# Reading an antibody interface with a Paragonimus CS domain-containing protein

The starting design is an antibody Fv that sits against loops and strands of a CS domain-containing protein from Paragonimus. None of these binders has been made or assayed, so every structure and binding outcome is a prediction.

Target: MATKVPMYTWNQDDSLDNLNVNVFVEGLRDFKHTNMDGILQLISDVALNADVKFEATVRGFLLEIWGQDELDGEHYVLQVDGLPGDLKVNHCKMAVKSNRVQIILKKRDAVSWSEELKHGLPVCELRRI

Starting design: VH: QVQLVQSGAEVKKPGASVKVSCKAFGYIFTNYRMHWVRQAPGQGLEWVGWINPQVGYTRYAQKFQGRVTMTRDTSISTAYMELSRLRSDDTAVYYCARAQRFSGSRAFEYWGQGTMVTVSS VL: DIQMTQSPSSVSASVGDRVTIACQASQSKRDRLNWYQQRPGKAPQLLIYKASTLQSGVPSRFSGSGSGTDFTLTINSLQPEDFATYYCQQKKKRLLTFGGGTKLEIK

Folding the sequences together gives this model.
């Protein structure tokens, strides 16, 4: 079973506070459940058919997805090192959506990274994992 | 150390129900699926189903659909399996087992000691 | 439905022997084929996962191999504690199946 680098897009908030990354995984299922009031709620960090690991660092992050059930046999790794500036690590978060993972990276300084990231995120090669 | 401790042996009559518990120690209970596997005397291993303790979602083997209910209490790190409308051929040792995360194999790394359930007319 | 055939159903061997146990599945992926050891009166224990990876603490005399639909567990230089029943396991999508078991008995 081969590990893959997933397709992704990125953007920044108008405020420049966040770097937003959408990581596409076809067939990834989010999870919703009925709360005590009968209202359907999305449990944002749980995938029904995968284990999803997200760890932020000061200048990057690791996202790892191990498929199960419908995604059995799929394995994705997106490792980013060397972002242009520091992140507020404890304020970075991840959400599972249908067919994707959303990552919100809180920047320490609200400055544009558009020029530095015009050719994509600094993605690490799989052999280093 | 990771440990799964199950409730004690049960003797039941046909038509009754049984609820087996599995208390987890030494890891974050909600991070791993818990499986249930049974073994009739002198027989092989038979998968019953799993629960995701974080969200309460379950999947059961077709043979047990409609008779088994898996639940958990996250406040005491305990998983439960309830089997209803018991028959003599439900006599078996019932195991809980923790599946791996972050692995394509999902192998059962840790097993409880087993709970003997005897169904006798 | 996944069907698994495990052979032989039993084998009699002496300490020091080399023993090979086979597992055949209708569908196979190496990364989902696992082996368990069950000593009499005890719960099963994970021995090998992903067809050939030894679980932590498992002696190097155990090895697993295979591809396609055919998988083997080999025990080199059998020890007294290795007399047990061995089960293969395969998981595909929503299905999980154990082989019928191979009982390894002392000769």
């Amino acid at each position: 079973m081969a590990t893959k680098v997933p397709m992704y897009t990125w953007n920044q908030d108008d405020s420049l506070d966040n770097l937003n990354v959408n990581v596409f995984v076809e067939g990834l299922r989010d999870f919703k459940h009925t709360n005590m009031d009968g209202i359907l709620q999305l449990i944002s960090d749980v995938a029904l058919n995968a284990d999803v690991k997200f760890e932020a660092t000061v200048r990057g992050f690791l996202l790892e997805i191990w498929g199960q059930d419908e995604l059995d046999g799929e394995h994705y790794v997106l490792q980013v090192d060397g972002l242009p500036g520091d992140l507020k690590v404890n304020h970075c978060k991840m959400a599972v959506k249908s067919n994707r993972v959303q990552i919100i990276l809180k920047k320490r300084d609200a400055v544009s990274w558009s020029e530095e990231l015009k050719h994509g995120l600094p993605v690490c090669e799989l052999r280093r994992i | 150390q990771v440990q799964l401790v199950q409730s004690g042996a049960e003797v039941k009559k046909p038509g009754a129900s049984v609820k087996v518990s599995c208390k987890a120690f030494g890891y974050i209970f909600t991070n791993y699926r818990m499986h249930w596997v049974r073994q009739a005397p002198g027989q092989g291993l038979e998968w019953v189903g799993w629960i995701n303790p974080q969200v309460g979602y379950t999947r059961y083997a077709q043979k047990f659909q409609g008779r088994v209910t898996m639940t958990r209490d996250t406040s005491i790190s305990t998983a439960y399996m309830e089997l209803s409308r018991l028959r003599s051929d439900d006599t078996a040792v019932y195991y809980c087992a923790r599946a791996q995360r972050f692995s394509g194999s999902r192998a059962f790394e840790y097993w409880g000691q087993g709970t003997m359930v005897t169904v006798s007319s | 439905d996944i069907q698994m055939t495990q052979s032989p159903s039993s084998v009699s061997a002496s300490v020091g022997d080399r023993v090979t146990i086979a597992c055949q599945a209708s569908q196979s992926k190496r990364d989902r084929l696992n082996w368990y050891q069950q000593r009499p009166g005890k719960a099963p224990q994970l021995l090998i996962y992903k067809a050939s990876t030894l679980q932590s603490g498992v002696p190097s005399r155990f090895s697993g191999s295979g591809s396609g639909t055919d998988f083997t567990l080999t025990i080199n230089s059998l020890q007294p504690e290795d007399f047990a029943t061995y089960y293969c396991q395969q998981k595909k999508k929503r299905l999980l199946t154990f082989g019928g078991g191979t009982k390894l008995e002392i000769k």

Numbering runs sequentially along each chain. In heavy-chain CDR-H2, Gln54, Val55 and Tyr57 cover the target's hydrophobic Val46, Phe31 and Leu48, respectively. In CDR-H3, Arg101, Phe102 and Arg106 gather around target Asp51. An acidic target loop forms salt bridges through Asp69 with heavy-chain Arg33, Glu70 with light-chain Arg94, and Asp72 with light-chain Arg32.

Each design is built on and compared with the baseline, the best design so far.

## The heavy-chain loops and light-chain rim

Q: What does heavy-chain A99E do at the base of CDR-H3?

A: The design is predicted to bind more tightly and becomes the baseline. Alanine has no stable contact, and glutamate only grazes target Gln68, so the benefit may be indirect. Heavy-chain Arg33 and Gln54 gain hydrogen bonds to target Gln68 and Ser44, respectively, although heavy-chain Arg33 and Arg106 lose their salt bridges.

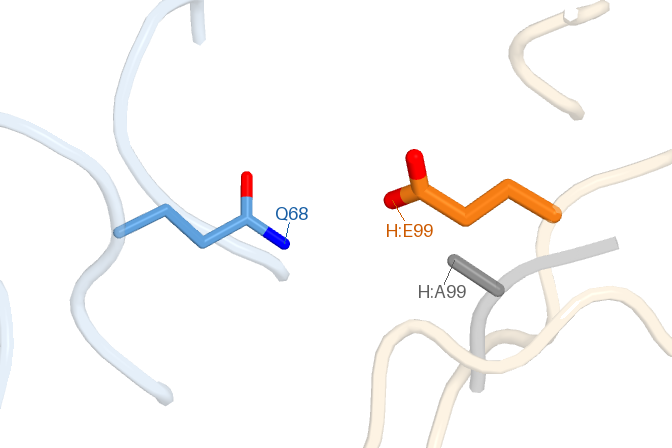
Heavy-chain A99E beside target Gln68, with the old side chain gray, the new one orange and target residues blue. Each close-up shows one of several predicted models, with close polar atoms joined by dashes; a bond that most other predictions lack is treated as absent in the text.

Q: How does heavy-chain R59L/R101F fare?

A: It is predicted to bind much more weakly. In the baseline, Arg59 pairs with target Asp69, while Arg101 pairs with target Asp51 and hydrogen-bonds to the Val52 backbone. Hydrophobic side chains cannot supply those interactions, but the variant has no reliable placement, and neither swap can be blamed alone.

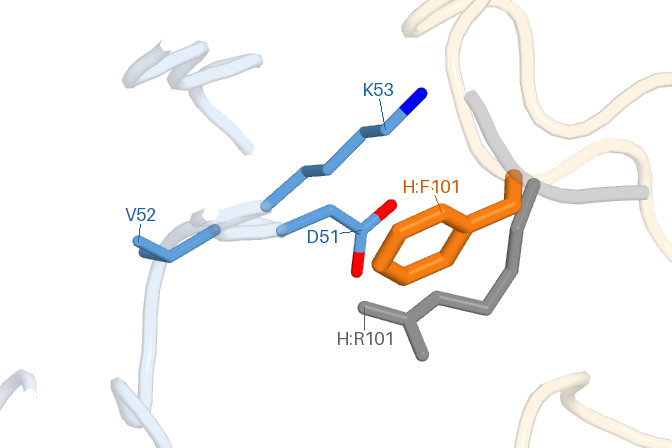
Heavy-chain R101F with target Asp51, Val52 and Lys53.

Q: What follows from light-chain K29H/D31I in CDR-L1?

A: Predicted binding is about the same, and the baseline stays. His29 gives up lysine's salt bridge to target Asp72, and position 31 makes no lasting contact either way. That bridge appears dispensable.

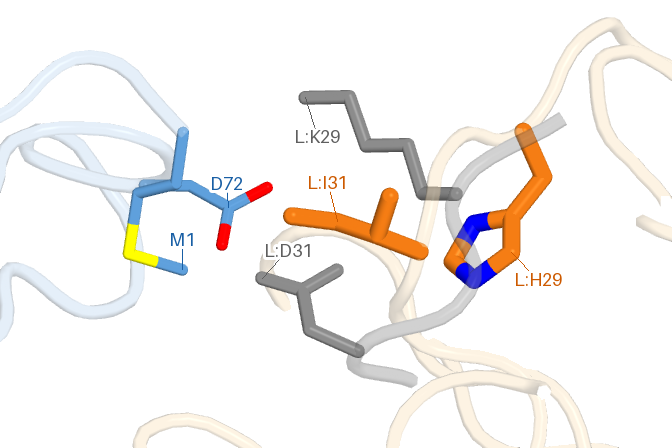
Light-chain K29H/D31I with target Met1 and Asp72.

Q: What happens with heavy-chain V55T/Y57L in CDR-H2?

A: This pair is predicted to bind far more weakly. Both original residues rest against target Phe31, and Tyr57 also covers Leu48. Adding a polar hydroxyl and removing an aromatic ring may spoil this hydrophobic fit, though no dependable structure emerges to show it.

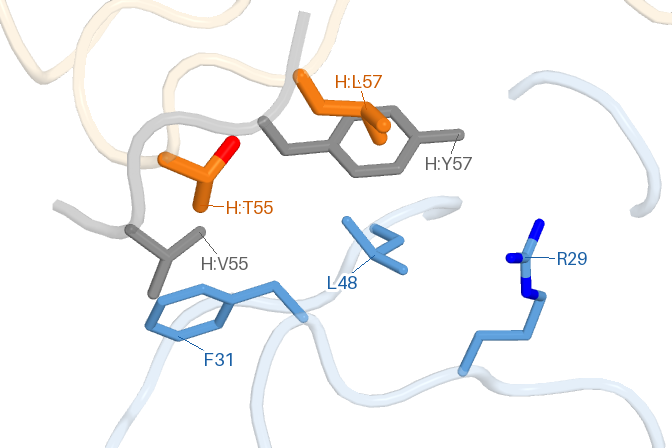
Heavy-chain V55T/Y57L with target Arg29, Phe31 and Leu48.

Q: What about heavy-chain R59Y with light-chain R94Q?

A: The design is predicted to bind more tightly, and both swaps enter the baseline. The arginines form salt bridges to the acidic loop but also lie near the target's positive Arg29. Afterward, heavy-chain Tyr59 has no steady partner, light-chain Gln94 still lies against target Asp69, and the binder shifts, restoring the bridge from heavy-chain Arg33 to Asp69. Relief of charge repulsion may outweigh the lost bridges.

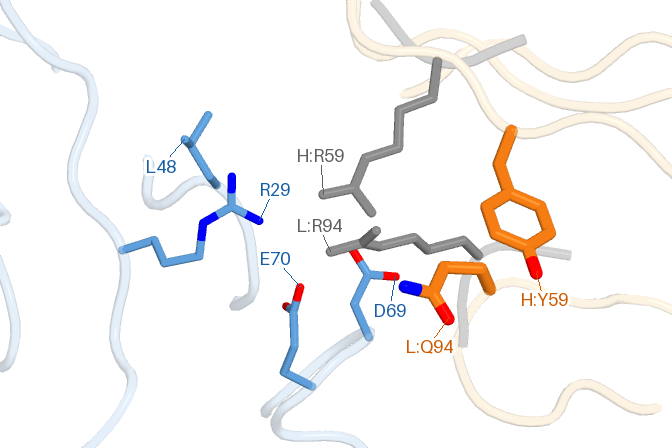
Heavy-chain R59Y and light-chain R94Q with target Arg29, Leu48, Asp69 and Glu70.

## The target's strands and neighboring loops

Q: How does heavy-chain V55Y/F102M compare?

A: It is predicted to bind much more weakly. Val55 nestles against target Phe31 and Leu48, while Phe102 lies across target Asp51, Lys53 and Trp66. Tyrosine may crowd the first site, and methionine lacks a flat ring for the second. The variant's position is too uncertain to check either idea.

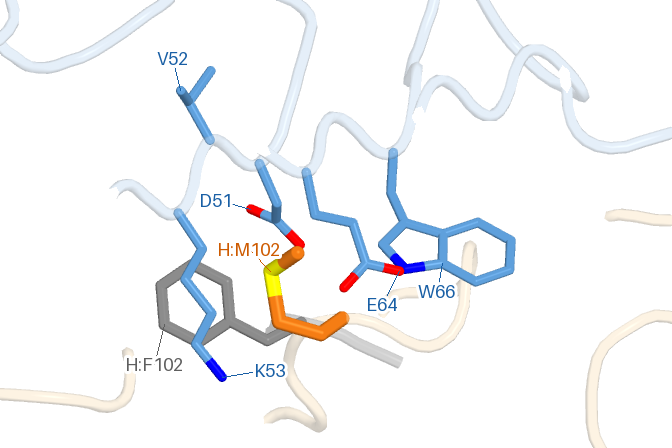
Heavy-chain F102M with target Asp51, Val52, Lys53, Glu64 and Trp66.

Q: What is the effect of heavy-chain F102S/R106N?

A: Predicted binding is far weaker, with no trustworthy bound arrangement. Phe102 covers the target's strands, and Arg106 leans on target Gln68. Shorter polar replacements probably leave these surfaces uncovered.

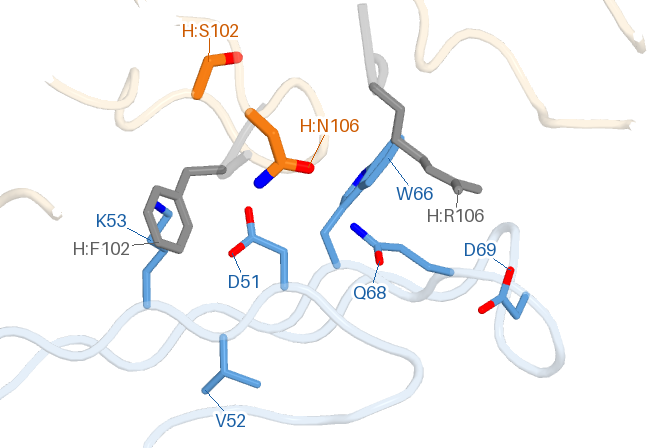
Heavy-chain F102S/R106N with target Asp51, Lys53, Trp66 and Gln68.

Q: Where does heavy-chain R33S with light-chain Q94Y lead?

A: The design is predicted to bind more weakly. Serine loses arginine's hydrogen bond to the target Leu48 backbone and its salt bridge to Asp69. As the binder shifts, tyrosine hydrogen-bonds to target Arg29 and Glu70 and presses against Leu48, Asp69 and Glu70. Added contacts do not guarantee a better design.

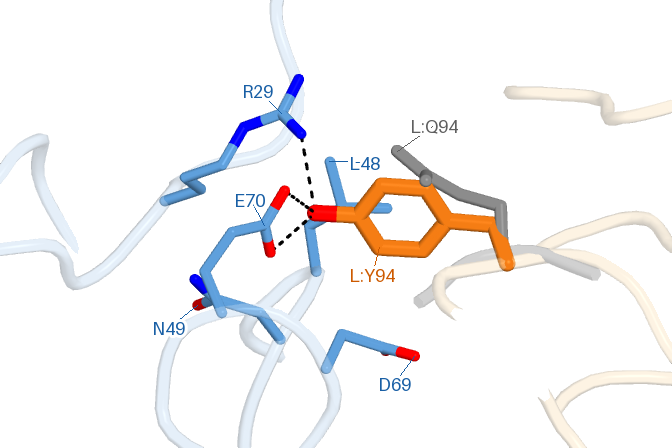
Light-chain Q94Y near target Arg29, Leu48, Asp69 and Glu70, with the old binder overlaid on the new pose.

Q: What does heavy-chain Y57I/R101G do?

A: It is predicted to bind far more weakly and cannot be placed with confidence. The swaps remove the ring against target Leu48 and the charge paired with target Asp51. Glycine may also loosen CDR-H3.

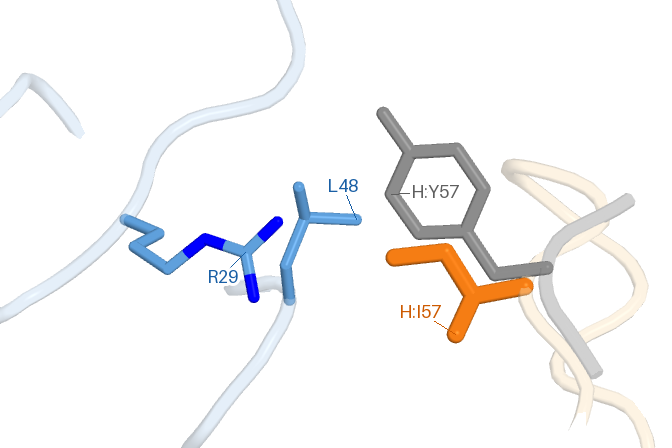
Heavy-chain Y57I near target Arg29 and Leu48, with the variant overlaid on the baseline pose.

Q: And heavy-chain W50H/S103I?

A: This design is predicted to bind much more weakly. Trp50 only brushes target Asp69, as Ser103 does target Trp66, and the variant has no convincing fit. Such light contacts do not explain the loss; these residues may support loop shape.

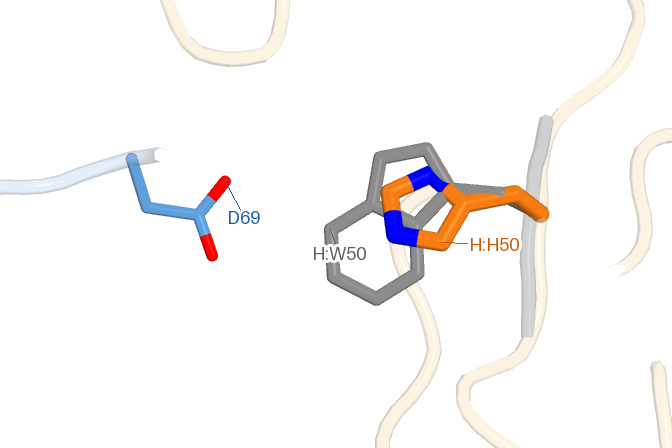
Heavy-chain W50H near target Asp69, with the variant overlaid on the baseline pose.

Q: What does heavy-chain S103W do alone?

A: Binding is predicted to be far weaker, and no reliable complex emerges. Serine sits at the edge of target Trp66, next to heavy-chain Phe102. There may be little room for bulk here, which would also fit the design containing isoleucine.

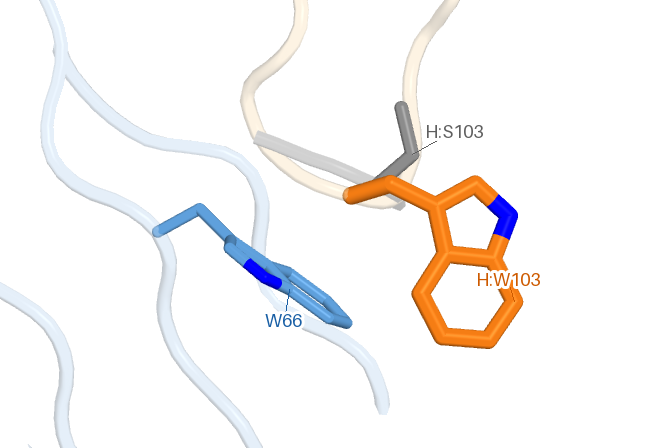
Heavy-chain S103W near target Trp66, with the variant overlaid on the baseline pose.

## CDR-H1 and CDR-H3

Q: How does heavy-chain R33N with light-chain Q94W fare?

A: The pair is predicted to bind much more weakly. Asparagine keeps neither of arginine's links to target Leu48 and Asp69, plausibly because it is too short. Tryptophan spreads over target Asp69 and Glu70, where glutamine meets only Asp69. The binder also shifts, and light-chain Lys93 loses its backbone hydrogen bond to target Asp72.

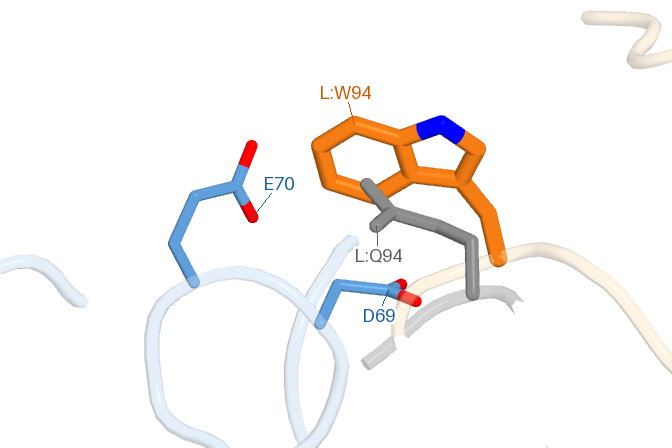
Light-chain Q94W with target Asp69 and Glu70.

Q: What comes of heavy-chain R33Y/F102T?

A: It is predicted to bind far more weakly, with its placement unresolved. Tyrosine cannot reproduce arginine's salt bridge to target Asp69, and threonine offers much less surface than phenylalanine to target Lys53 and Trp66. Either or both could be responsible.

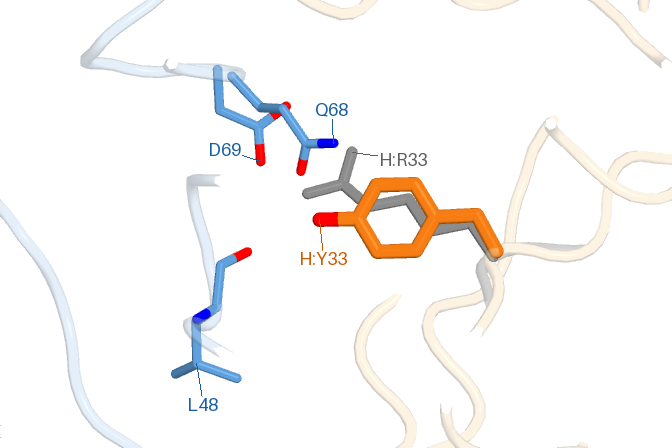
Heavy-chain R33Y near target Leu48, Gln68 and Asp69, with the variant overlaid on the baseline pose.

Q: What happens with heavy-chain Q100H?

A: The design is predicted to bind much more weakly. Gln100 has no persistent target contact, and the variant yields no dependable complex, so contacts offer no explanation. Glutamine might help hold CDR-H3 in shape.

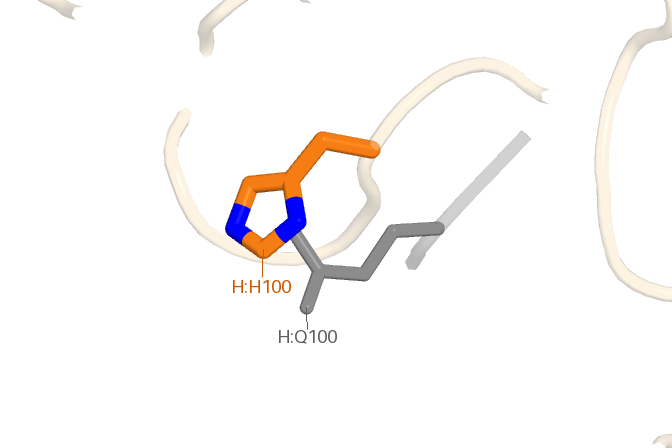
Heavy-chain Q100H, with no target residue near enough to draw.

## Around the hydrophobic patch and acidic loop

Q: What is the result of heavy-chain N52H/Y59R?

A: It is predicted to bind more tightly and becomes the baseline. Asn52 only skims target Leu48, whereas His52 settles against Val46. Position 59 has no steady contact before or after. Heavy-chain Gln54 and Tyr57 gain packing against target Val46 and Phe31, respectively, and heavy-chain Arg101 hydrogen-bonds to the target Val52 backbone, although heavy-chain Arg33 loses its salt bridge. Fuller hydrophobic coverage is a plausible reason, but neither swap is tested alone.

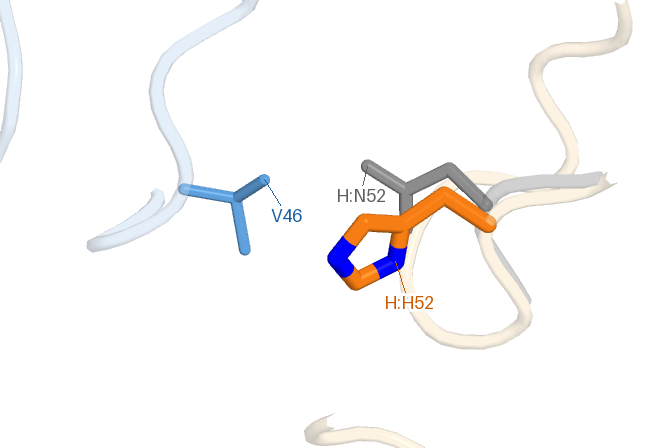
Heavy-chain N52H near target Val46, with the old binder overlaid on the new pose.

Q: How does light-chain K29I compare?

A: It is predicted to bind more weakly. Neither lysine nor isoleucine holds a target contact here, and heavy-chain Arg33 even regains its bridge to target Asp69. The contacts leave this loss unexplained.

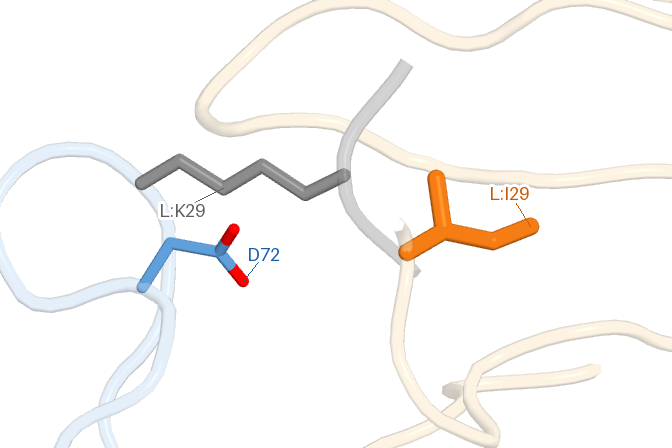
Light-chain K29I with target Asp72.

Q: What does heavy-chain R33Q do?

A: The design is predicted to bind more weakly. Glutamine loses the hydrogen bond to the target Leu48 backbone and merely grazes Gln68, although light-chain Gln94 gains a hydrogen bond to target Asp69. This swap isolates position 33 and suggests that arginine's long reach and charged tip matter.

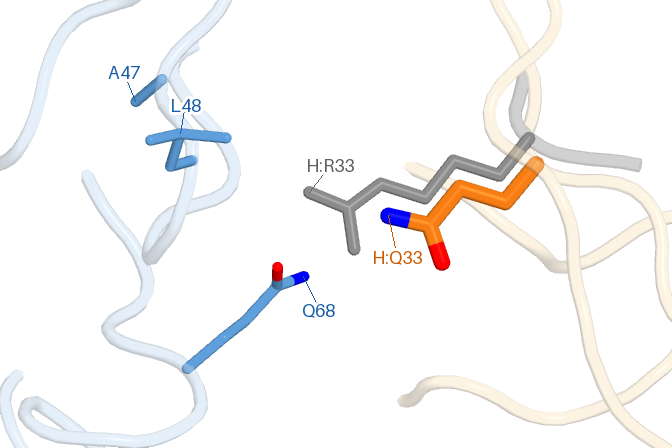
Heavy-chain R33Q with target Ala47, Leu48 and Gln68.

## The whole interface

The best design carries heavy-chain N52H/A99E and light-chain R94Q, with heavy-chain position 59 back at arginine. It is predicted to bind far more tightly than the start, and its modelled interface is moderately confident.

Best design: VH: QVQLVQSGAEVKKPGASVKVSCKAFGYIFTNYRMHWVRQAPGQGLEWVGWIHPQVGYTRYAQKFQGRVTMTRDTSISTAYMELSRLRSDDTAVYYCAREQRFSGSRAFEYWGQGTMVTVSS VL: DIQMTQSPSSVSASVGDRVTIACQASQSKRDRLNWYQQRPGKAPQLLIYKASTLQSGVPSRFSGSGSGTDFTLTINSLQPEDFATYYCQQKKKQLLTFGGGTKLEIK

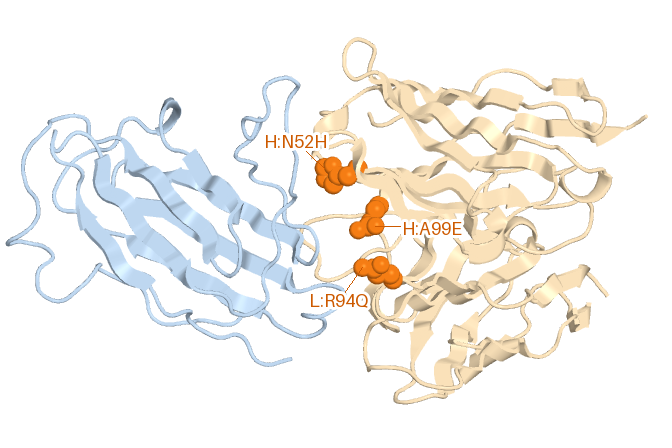
The whole complex, with the target pale blue, the binder pale orange and side chains that differ from the start as orange spheres.

The predictions favor close packing over target Phe31, Leu42, Val46 and Leu48. Heavy-chain His52, compact Val55 and aromatic Tyr57 supply it, while Gln54 adds a hydrogen bond to target Ser44. They also favor an aromatic ring at heavy-chain 102 against target Lys53 and Trp66, though the evidence for both patches comes from paired swaps.

Arginines carry most of the polar contacts: heavy-chain Arg101 with target Asp51, heavy-chain Arg106 with Asp69, light-chain Arg32 with Asp72, and heavy-chain Arg33 with the Leu48 backbone. In supporting positions, the favored design has heavy-chain Glu99 and neutral light-chain Gln94.

The predictions argue against replacing heavy-chain Arg33, stripping the aromatic contacts or adding bulk at heavy-chain Ser103. They also caution against treating heavy-chain Gln100 or light-chain Lys29 as free to change simply because neither grips the target.